Client: How does a binder cover a surface that mixes oily and aromatic side chains with exposed strand backbone and scattered charges? That is the problem at this site on a CoA-binding domain-containing protein from Pseudomonadota.

The target is: MGKGNAEMVIGLRRDPGFGPVVMVGMGGILIEVQKDVVFHRAPVSESEAARMLDQLKSKQILNGVRGAPPVDRAALCRMIAAVSRFGAASGDWLQELDLNPVLAGPDGAIAVDCLLISDS

The starting nanobody is: QVQLVESGGGLVQAGGSLRLSCVVSGSVSSIGGMGWYRQAPGKQRELVAAIFGDSAALYVDSVKGRFTISKDNAKKTVYLQMNSLKPEDTADYFCNLGRRRGRPLDVWGQGTQVTVSS

Predicted complex (target, then binder):
């Protein structure tokens, strides 16, 4: 990934009432302190993922900072959609998934780690 | 103790195929979730694919349609079938075992090298 990467979190939670829920947020202090996170029932389309990104408080970071080019939003939306479909297909045993950090930049998005938590 | 051992890497020409294996050993009753990662020299490690249960799989864009993750619970083994290999797939490949609630286990294998020549 090149300069100007945005650190993000893409996650999956299973809600007892709503079922699988996909989450996207800005990484680090922004998600924990500022609660800069958006949720949507899984699965989501790429267009729904784009709308989720537009709801982030710090969404302007995705447009590039200090002259850096914008992040590859299409790649990021494809990743969000893919995670949401994985959650929908995984059944009730998958309780949490976190891709954290996701490094999003002009050349795409990569997930550095993947935490999978199950009840069994 | 739980250990992960990757194998199946090697040198292959572009367009070729390899099948990686990740064997889980030790005190584990079943394989819940697992992921494959890769890291090229000087680059950040990245997720390639993840599997949960019998059929749920997640692939990153760069490998979708070319790679297939699968598992064999009886052999406690997770596979990564890599087809239509490209030079940019050259990397060390690692597996990682998923965690259970209440007792997270961050277990990594030592990796297996894949080199794709043009």
């Amino acid at each position: 990934m090149g300069k100007g990467n945005a650190e993000m979190v893409i996650g999956l939670r299973r809600d007892p009432g709503f079922g699988p829920v996909v989450m996207v947020g800005m990484g680090g202090i922004l998600i924990e302190v500022q609660k800069d996170v958006v949720f949507h029932r899984a699965p989501v389309s790429e267009s729904e993922a784009a709308r989720m990104l537009d709801q982030l408080k710090s969404k302007q970071i995705l447009n590039g900072v200090r002259g850096a080019p914008p992040v590859d939003r299409a790649a990021l939306c494809r990743m969000i959609a893919a995670v949401s479909r994985f959650g929908a297909a995984s059944g009730d045993w998958l309780q949490e998934l976190d891709l954290n950090p996701v490094l999003a930049g002009p050349d795409g998005a990569i997930a550095v780690d993947c935490l999978l938590i199950s009840d069994s | 103790q739980v250990q992960l051992v990757e194998s199946g890497g090697g040198l292959v020409q572009a367009g070729g195929s390899l099948r990686l294996s990740c064997v889980v050993s030790g005190s584990v009753s079943s394989i819940g979730g697992m992921g494959w990662y890769r890291q090229a020299p000087g680059k950040q490690r990245e997720l390639v694919a993840a599997i949960f249960g019998d059929s749920a799989a997640l692939y990153v864009d760069s490998v979708k349609g070319r790679f297939t993750i699968s598992k064999d619970n009886a052999k406690k083994t997770v596979y990564l079938q890599m087809n239509s290999l490209k030079p940019e797939d050259t990397a060390d490949y690692f597996c990682n075992l998923g965690r259970r609630r209440g007792r997270p286990l961050d277990v990594w294998g030592q990796g297996t090298q894949v080199t794709v020549s043009s």

Consultant: It needs nonpolar contact in some places and polar partners in others. All structures and outcomes here come from comparing computed models, with nothing measured. Numbering is sequential along each chain, not an antibody scheme.

Client: The first trial is Arg101Gly, in the binder's CDR3 loop. The arginine lies against target Ile117 and forms a salt bridge with Asp119. What happens?

Consultant: Predicted affinity falls sharply. Glycine only grazes Ile117, and the bridge is gone. Losing the side chain probably costs both nonpolar contact and charge pairing.

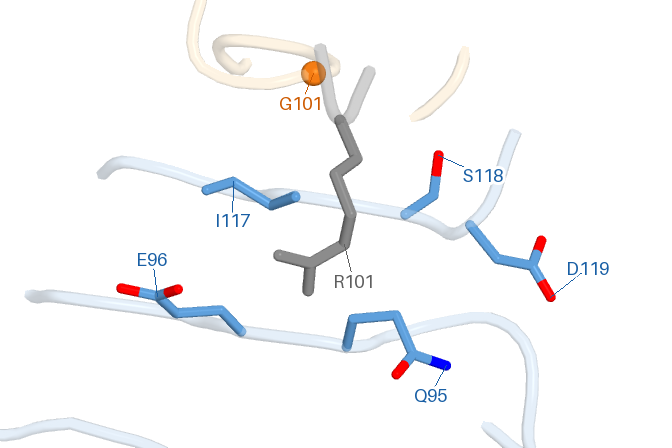
Arg101Gly near target Ile117 and Asp119, with the old side chain gray, the new residue orange and the target blue. Throughout, dashed lines are the polar contacts of just the one model drawn; the description keeps to bonds found in a majority of the models.

Client: What about Arg101Pro, replacing the same arginine?

Consultant: Predicted binding is weaker. Proline meets target Ile117, and binder Phe52 gains contact with target Leu116, but these apparently cannot make up for the salt bridge.

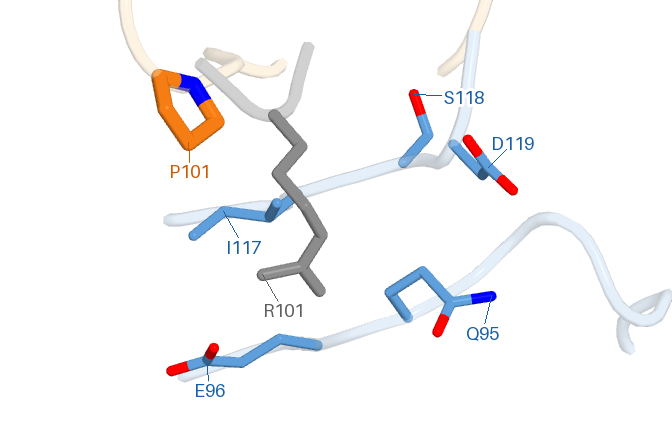
Arg101Pro beside target Ile117, Ser118 and Asp119.

Client: In CDR2, Phe52Trp comes with Ala57Trp. Phe52 touches target Phe86, Trp93, Leu94 and Ser118, while Ala57 just brushes Phe86.

Consultant: The pair gives a predicted loss. Trp52 keeps only Phe86 and Trp93, and Trp57 reaches target Phe86, Leu97 and Cys114. Binder Gln44, Leu47 and Ala56 each give up some contact, so the added bulk may shift the nanobody. Neither swap can be blamed alone.

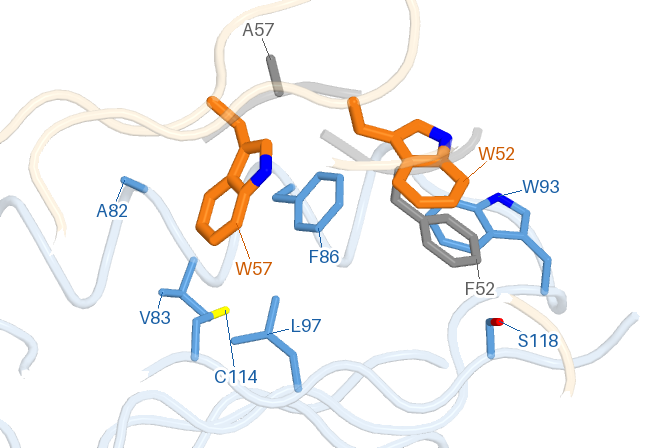
Phe52Trp and Ala57Trp among target Phe86, Trp93, Leu97 and Cys114.

Client: And Gly33Ile in CDR1, where the glycine only skims target Leu116?

Consultant: This is expected to be a much weaker binder. No reliable binding arrangement emerges, so new contacts cannot be read. Perhaps a branched side chain has no room here.

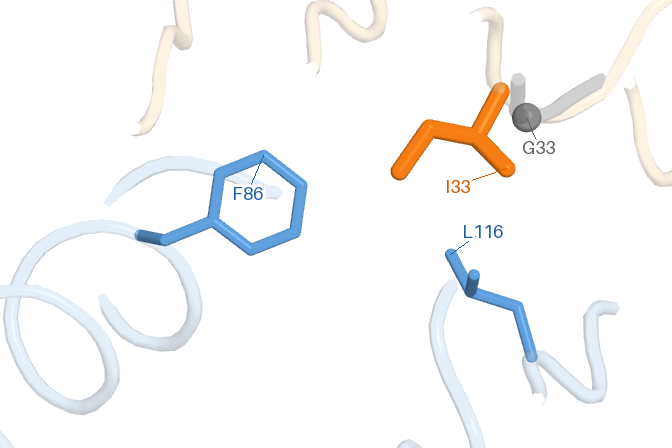
Gly33Ile with target Phe86 and Leu116.

Client: Arg101Ile changes the residue that meets target Ile117 and Asp119. How does it fare?

Consultant: Predicted affinity falls. Isoleucine keeps the nonpolar contact with Ile117 but cannot pair with a carboxylate, which likely explains the drop.

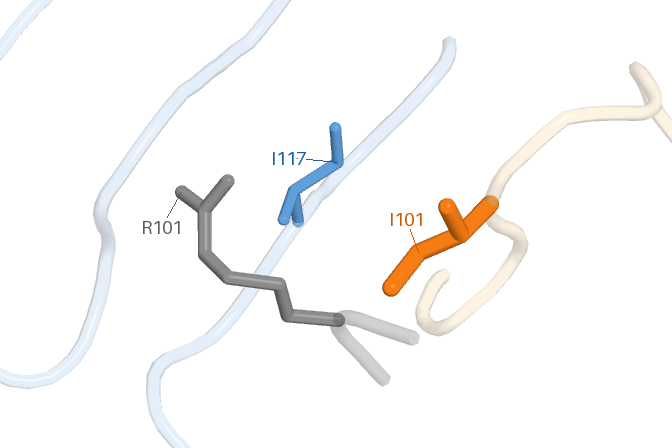
Arg101Ile at target Ile117, with the old binder laid onto the new pose.

Client: Arg101Glu reverses the charge beside those same target residues. What follows?

Consultant: A large predicted loss. Glutamate makes no lasting contact with the target, plausibly because Asp119 there repels it.

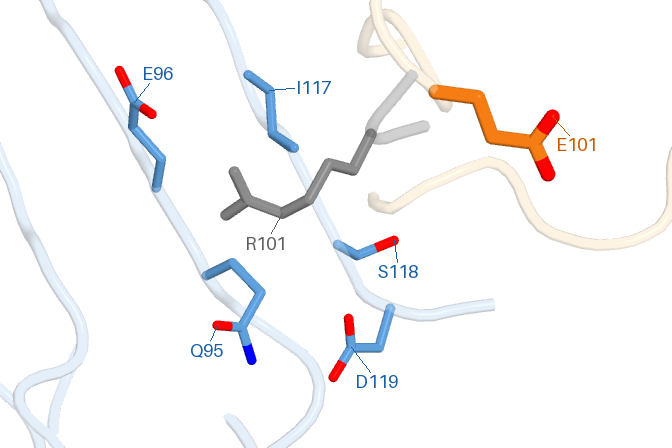
Arg101Glu near target Glu96, Ile117 and Asp119.

Client: And Arg101Tyr, putting a ring where arginine meets target Ile117 and Asp119?

Consultant: Predicted binding is weaker, although tyrosine rests against Ile117. Every replacement loses the salt bridge, and those that also let go of Ile117 fare worst, suggesting that both features matter.

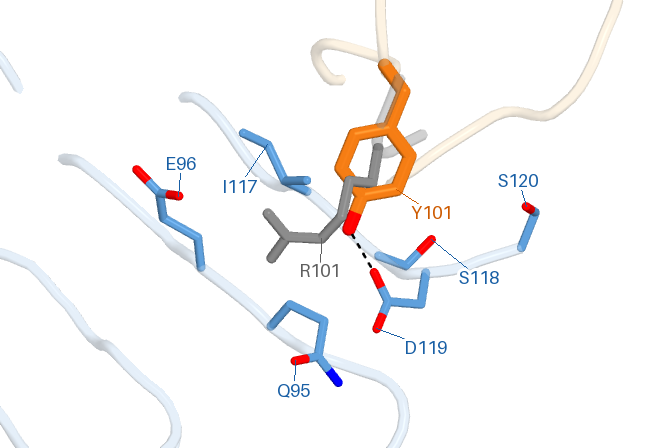
Arg101Tyr beside target Ile117, Asp119 and Ser120.

Client: Ser30Arg and Gly32Pro come together in CDR1. Neither old residue touches the target consistently.

Consultant: Predicted affinity rises, and this design replaces the starting one as the template, the best so far on which swaps are made. Arg30 lightly brushes target Trp93, and Pro32 target Ser118. Such faint contacts explain little. Proline might stiffen the loop, but the credit cannot be divided.

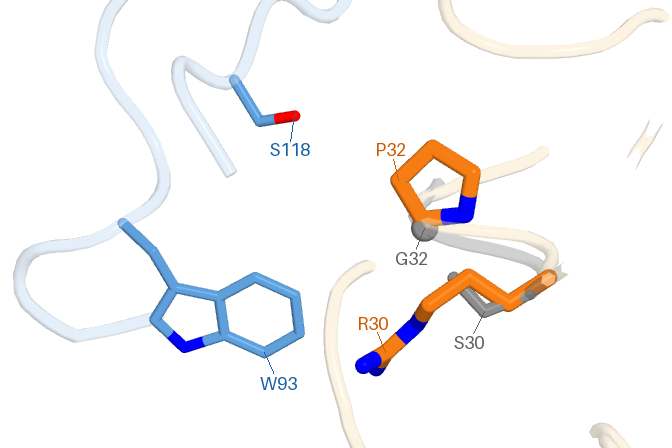
Ser30Arg and Gly32Pro with target Trp93 and Ser118.

Client: What does Phe52Ser do? In this template the ring contacts target Phe86, Trp93, Leu94, Leu116 and Ser118.

Consultant: It brings a predicted gain and joins the template. Serine touches target Phe86, Ser90 and Trp93, hydrogen bonding to Trp93. Binder Asp54 gains a hydrogen bond to the backbone of target Gly91, binder Arg101 pairs backbones with target Ser118, and binder Tyr37 settles against target Cys114. A small polar residue may let the surfaces sit closer.

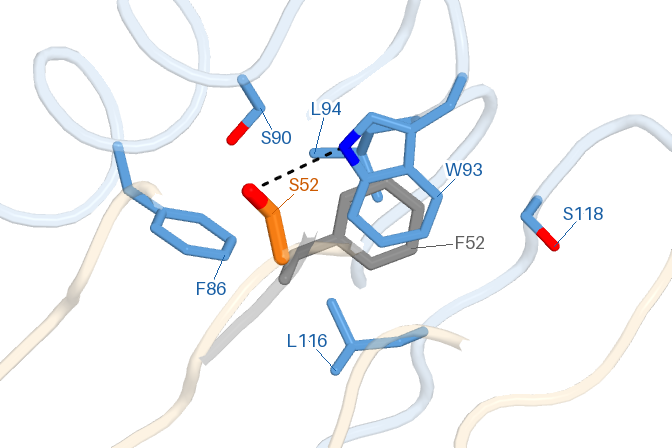
Phe52Ser among target Phe86, Ser90, Trp93 and Leu116.

Client: Next, Gly53Phe with Asp54Phe. Gly53 grazes target Trp93, while Asp54 touches target Ser90 and Trp93 and bonds to the Gly91 backbone.

Consultant: Predicted binding is far weaker. Both rings reach Trp93, but position 54 loses Ser90 and its hydrogen bond. That loss, crowding or the removal of a flexible glycine could be responsible.

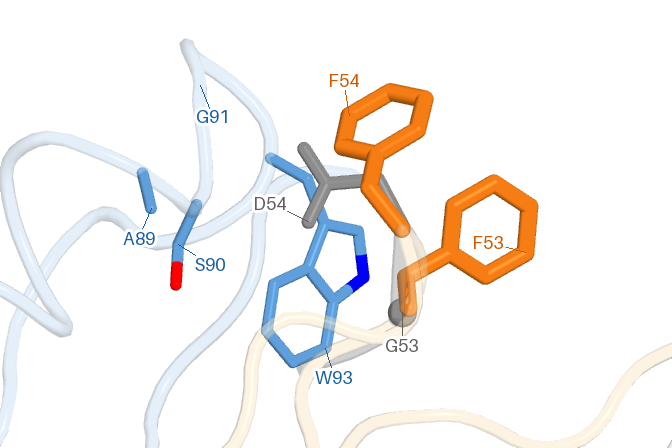
Gly53Phe and Asp54Phe near target Ser90, Gly91 and Trp93.

Client: How about Gly33Lys? The glycine now makes glancing contact with target Trp93 and Leu116.

Consultant: Predicted affinity falls steeply. Lysine presses against both and hydrogen bonds to target Ser118. However, binder Arg99 loses its backbone bonds to target Leu116 and Ser118, and binder Tyr37 its close fit against target Cys114. The long side chain seems to pry CDR3 off the target strand.

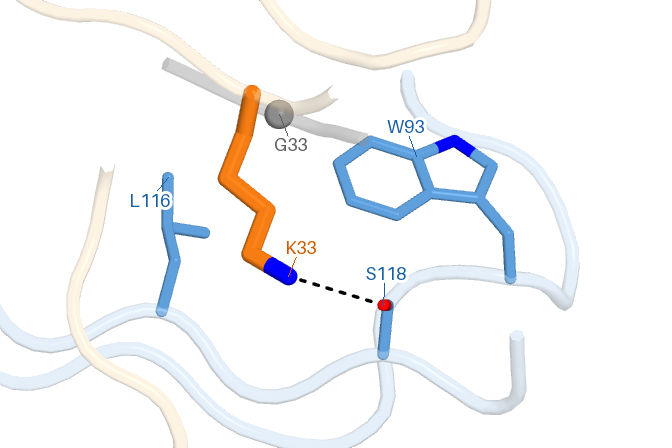
Gly33Lys with target Trp93, Leu116 and Ser118.

Client: Asp54Asn removes a charge from the residue lying against target Ser90 and Trp93 and bonding to Gly91. What is the result?

Consultant: It is expected to be a stronger binder and becomes the template. Asparagine stays against Ser90 and Trp93, now bonding to the backbone of target Ala89 and Ser90. Its amide can donate hydrogen bonds to carbonyls, which probably suits this helix end. Binder Arg30 moves against Trp93, while binder Ser52 loses its snug contact there and bonds to Ser90.

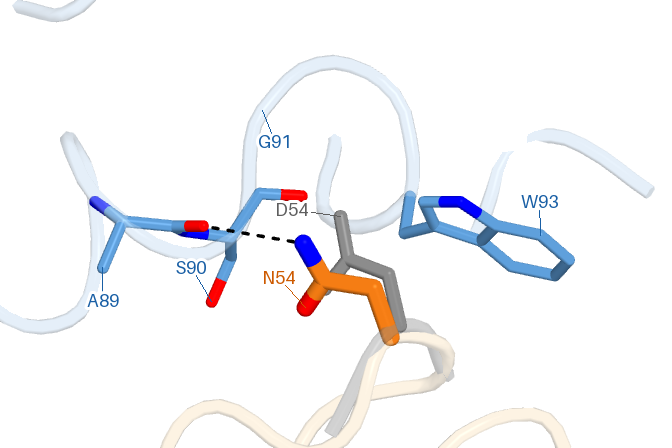
Asp54Asn beside target Ala89, Ser90, Gly91 and Trp93.

Client: Consider Arg99Ser with Arg100Ile. Arg99 leans on target Leu115 and pairs backbones with Leu116 and Ser118. Arg100 touches target Ser120 and bonds to its backbone.

Consultant: That is a predicted loss. Ser99 keeps the backbone pairing but meets target Ile117 instead of Leu115. Ile100 touches Ser120 without the hydrogen bond, and binder Arg101 loses the salt bridge it makes with target Glu96 in this template. Either swap could contribute.

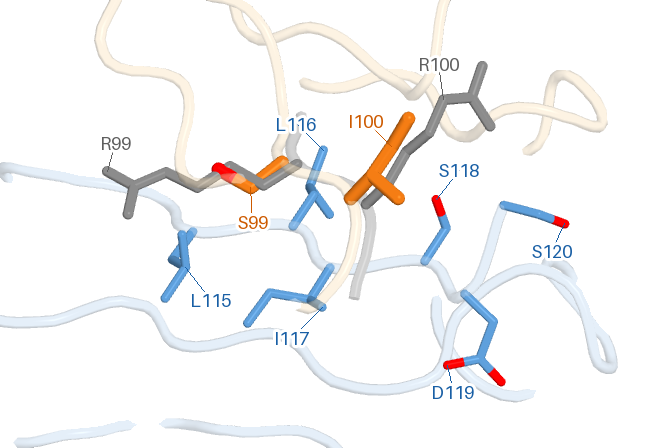
Arg99Ser and Arg100Ile along target Leu115 through Ser120.

Client: And Arg99Ser alone, replacing the arginine over target Leu115?

Consultant: Predicted affinity falls. The backbone bonds survive and binder Arg101 gains contact with target Ile117, but the Leu115 contact goes. Arginine's long hydrocarbon stem probably matters as cover for that leucine.

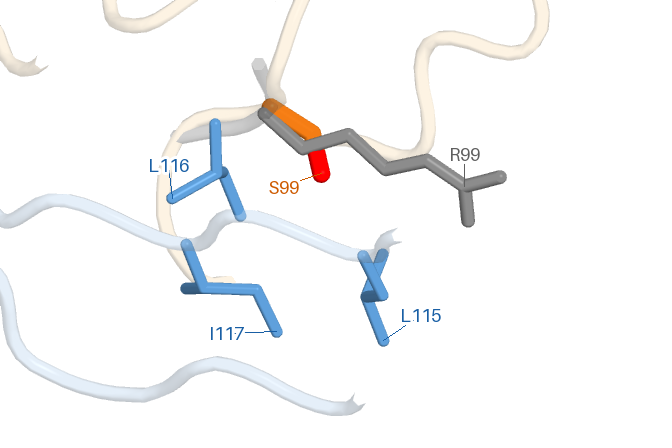
Arg99Ser near target Leu115, Leu116 and Ile117.

Client: What of Arg30His, where the arginine rests on target Trp93?

Consultant: Predicted binding is essentially unchanged, and the template keeps arginine. Histidine only skims Trp93, suggesting that this contact adds little.

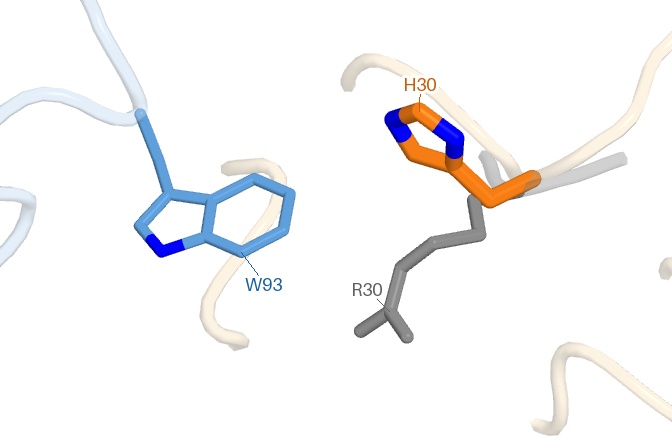
Arg30His beside target Trp93.

Client: Leu58Lys changes a CDR2 residue that sits against target Ala82, Val83 and Phe86.

Consultant: The predicted loss is large, and the complex has no dependable arrangement to inspect. A likely cause is the cost of burying a charge on that nonpolar helix face.

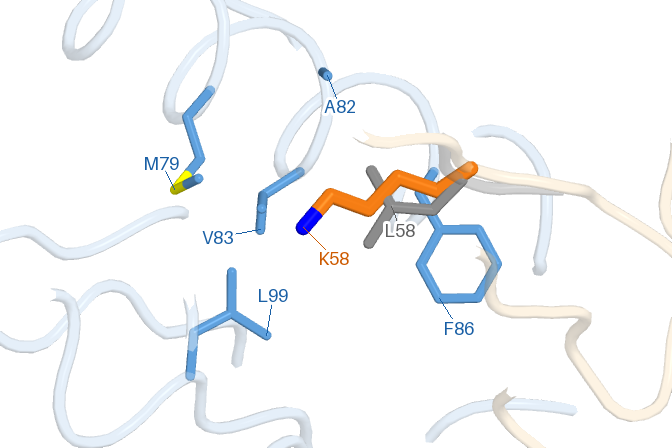
Leu58Lys laid onto the earlier design's pose, near target Ala82, Val83 and Phe86.

Client: And Met34Val in CDR1? The methionine hardly reaches target Leu116.

Consultant: Predicted affinity holds about level, so the template stays. Valine is just as marginal at Leu116, though binder Arg101 picks up target Ile117. Neither side chain at position 34 appears to carry much of the interface.

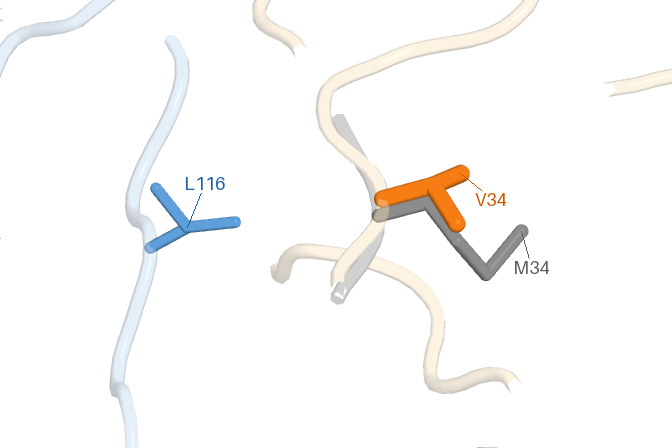
Met34Val with target Leu116.

Client: Gly33Ser comes with Asn54Gln. Gly33 brushes target Leu116, while Asn54 bonds to the backbone of target Ala89 and Ser90 and lies against Ser90 and Trp93.

Consultant: This is expected to be a far weaker binder. Ser33 contacts Trp93 and Leu116, but Gln54 keeps only Trp93. Binder Arg101 gains target Ile117 and loses its backbone bond to target Ser118. Glutamine may overshoot the helix end, or serine may crowd the interface; the trial cannot separate them.

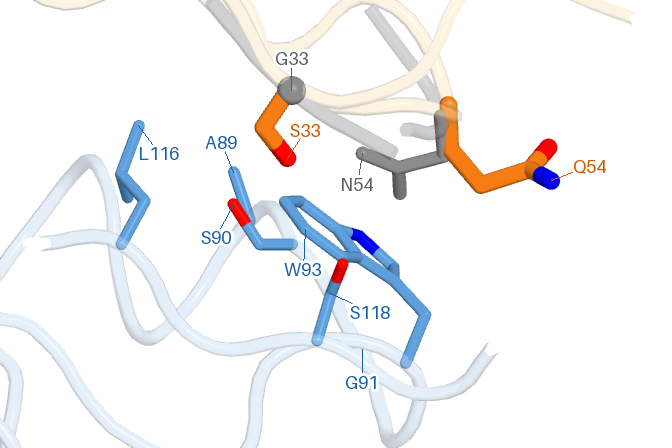
Gly33Ser and Asn54Gln among target Ala89, Ser90, Trp93 and Leu116.

Client: What about Ala50Ser in CDR2? The alanine lightly touches target Phe86 and Leu116.

Consultant: Predicted binding is much weaker. Serine grazes the same residues plus target Cys114, so the contacts do not explain it. Possibly its hydroxyl is buried without a partner.

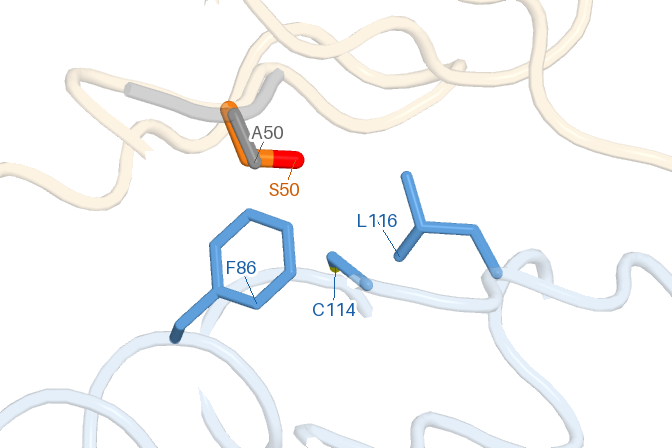
Ala50Ser near target Phe86, Cys114 and Leu116.

Client: Which design comes out best overall?

Consultant: The template carrying Ser30Arg, Gly32Pro, Phe52Ser and Asp54Asn. Its predicted binding is far stronger than the starting design's, and its interface is modelled with confidence.

Its sequence is: QVQLVESGGGLVQAGGSLRLSCVVSGSVSRIPGMGWYRQAPGKQRELVAAISGNSAALYVDSVKGRFTISKDNAKKTVYLQMNSLKPEDTADYFCNLGRRRGRPLDVWGQGTQVTVSS

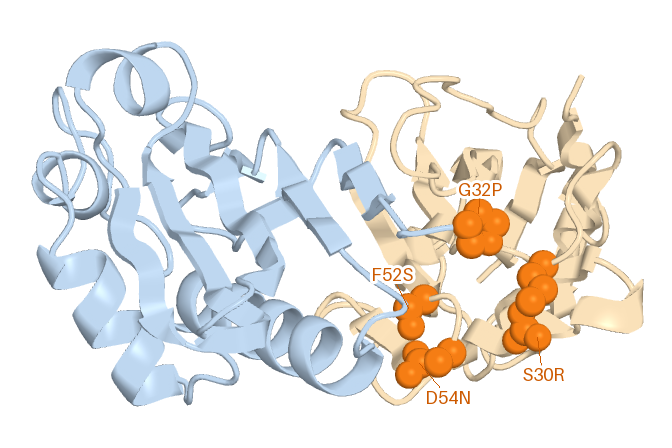
The whole final complex, with the target pale blue, the binder pale orange and the side chains that differ from the start as orange spheres.

Client: So what does this target want from a binder?

Consultant: Along the target's last strand and tail, the predictions favor CDR3 backbone pairing with Leu116 and Ser118, supported by long, positive side chains. Binder Arg99 covers target Leu115, and binder Arg101 finds an acidic partner, target Asp119 at first and Glu96 in the final design.

On the target helix, they favor nonpolar binder Leu58 against target Ala82, Val83 and Phe86. Near its end they favor compact, neutral hydrogen bonders, binder Ser52 and Asn54. The binder's framework residues Tyr37 and Gln44 through Leu47 also hold the target stretch from Ile110 to Cys114, though no swap tests them.

Binder positions 30 and 34 tolerate the alternatives tried, whereas the predictions favor keeping Gly33 and Ala50. They argue against extra aromatic bulk in CDR2, lysine at 58 and replacing arginine at 99 or 101, especially with glycine or glutamate at 101. A new side-chain contact seems a poor trade when it costs hydrogen bonds to the target's backbone.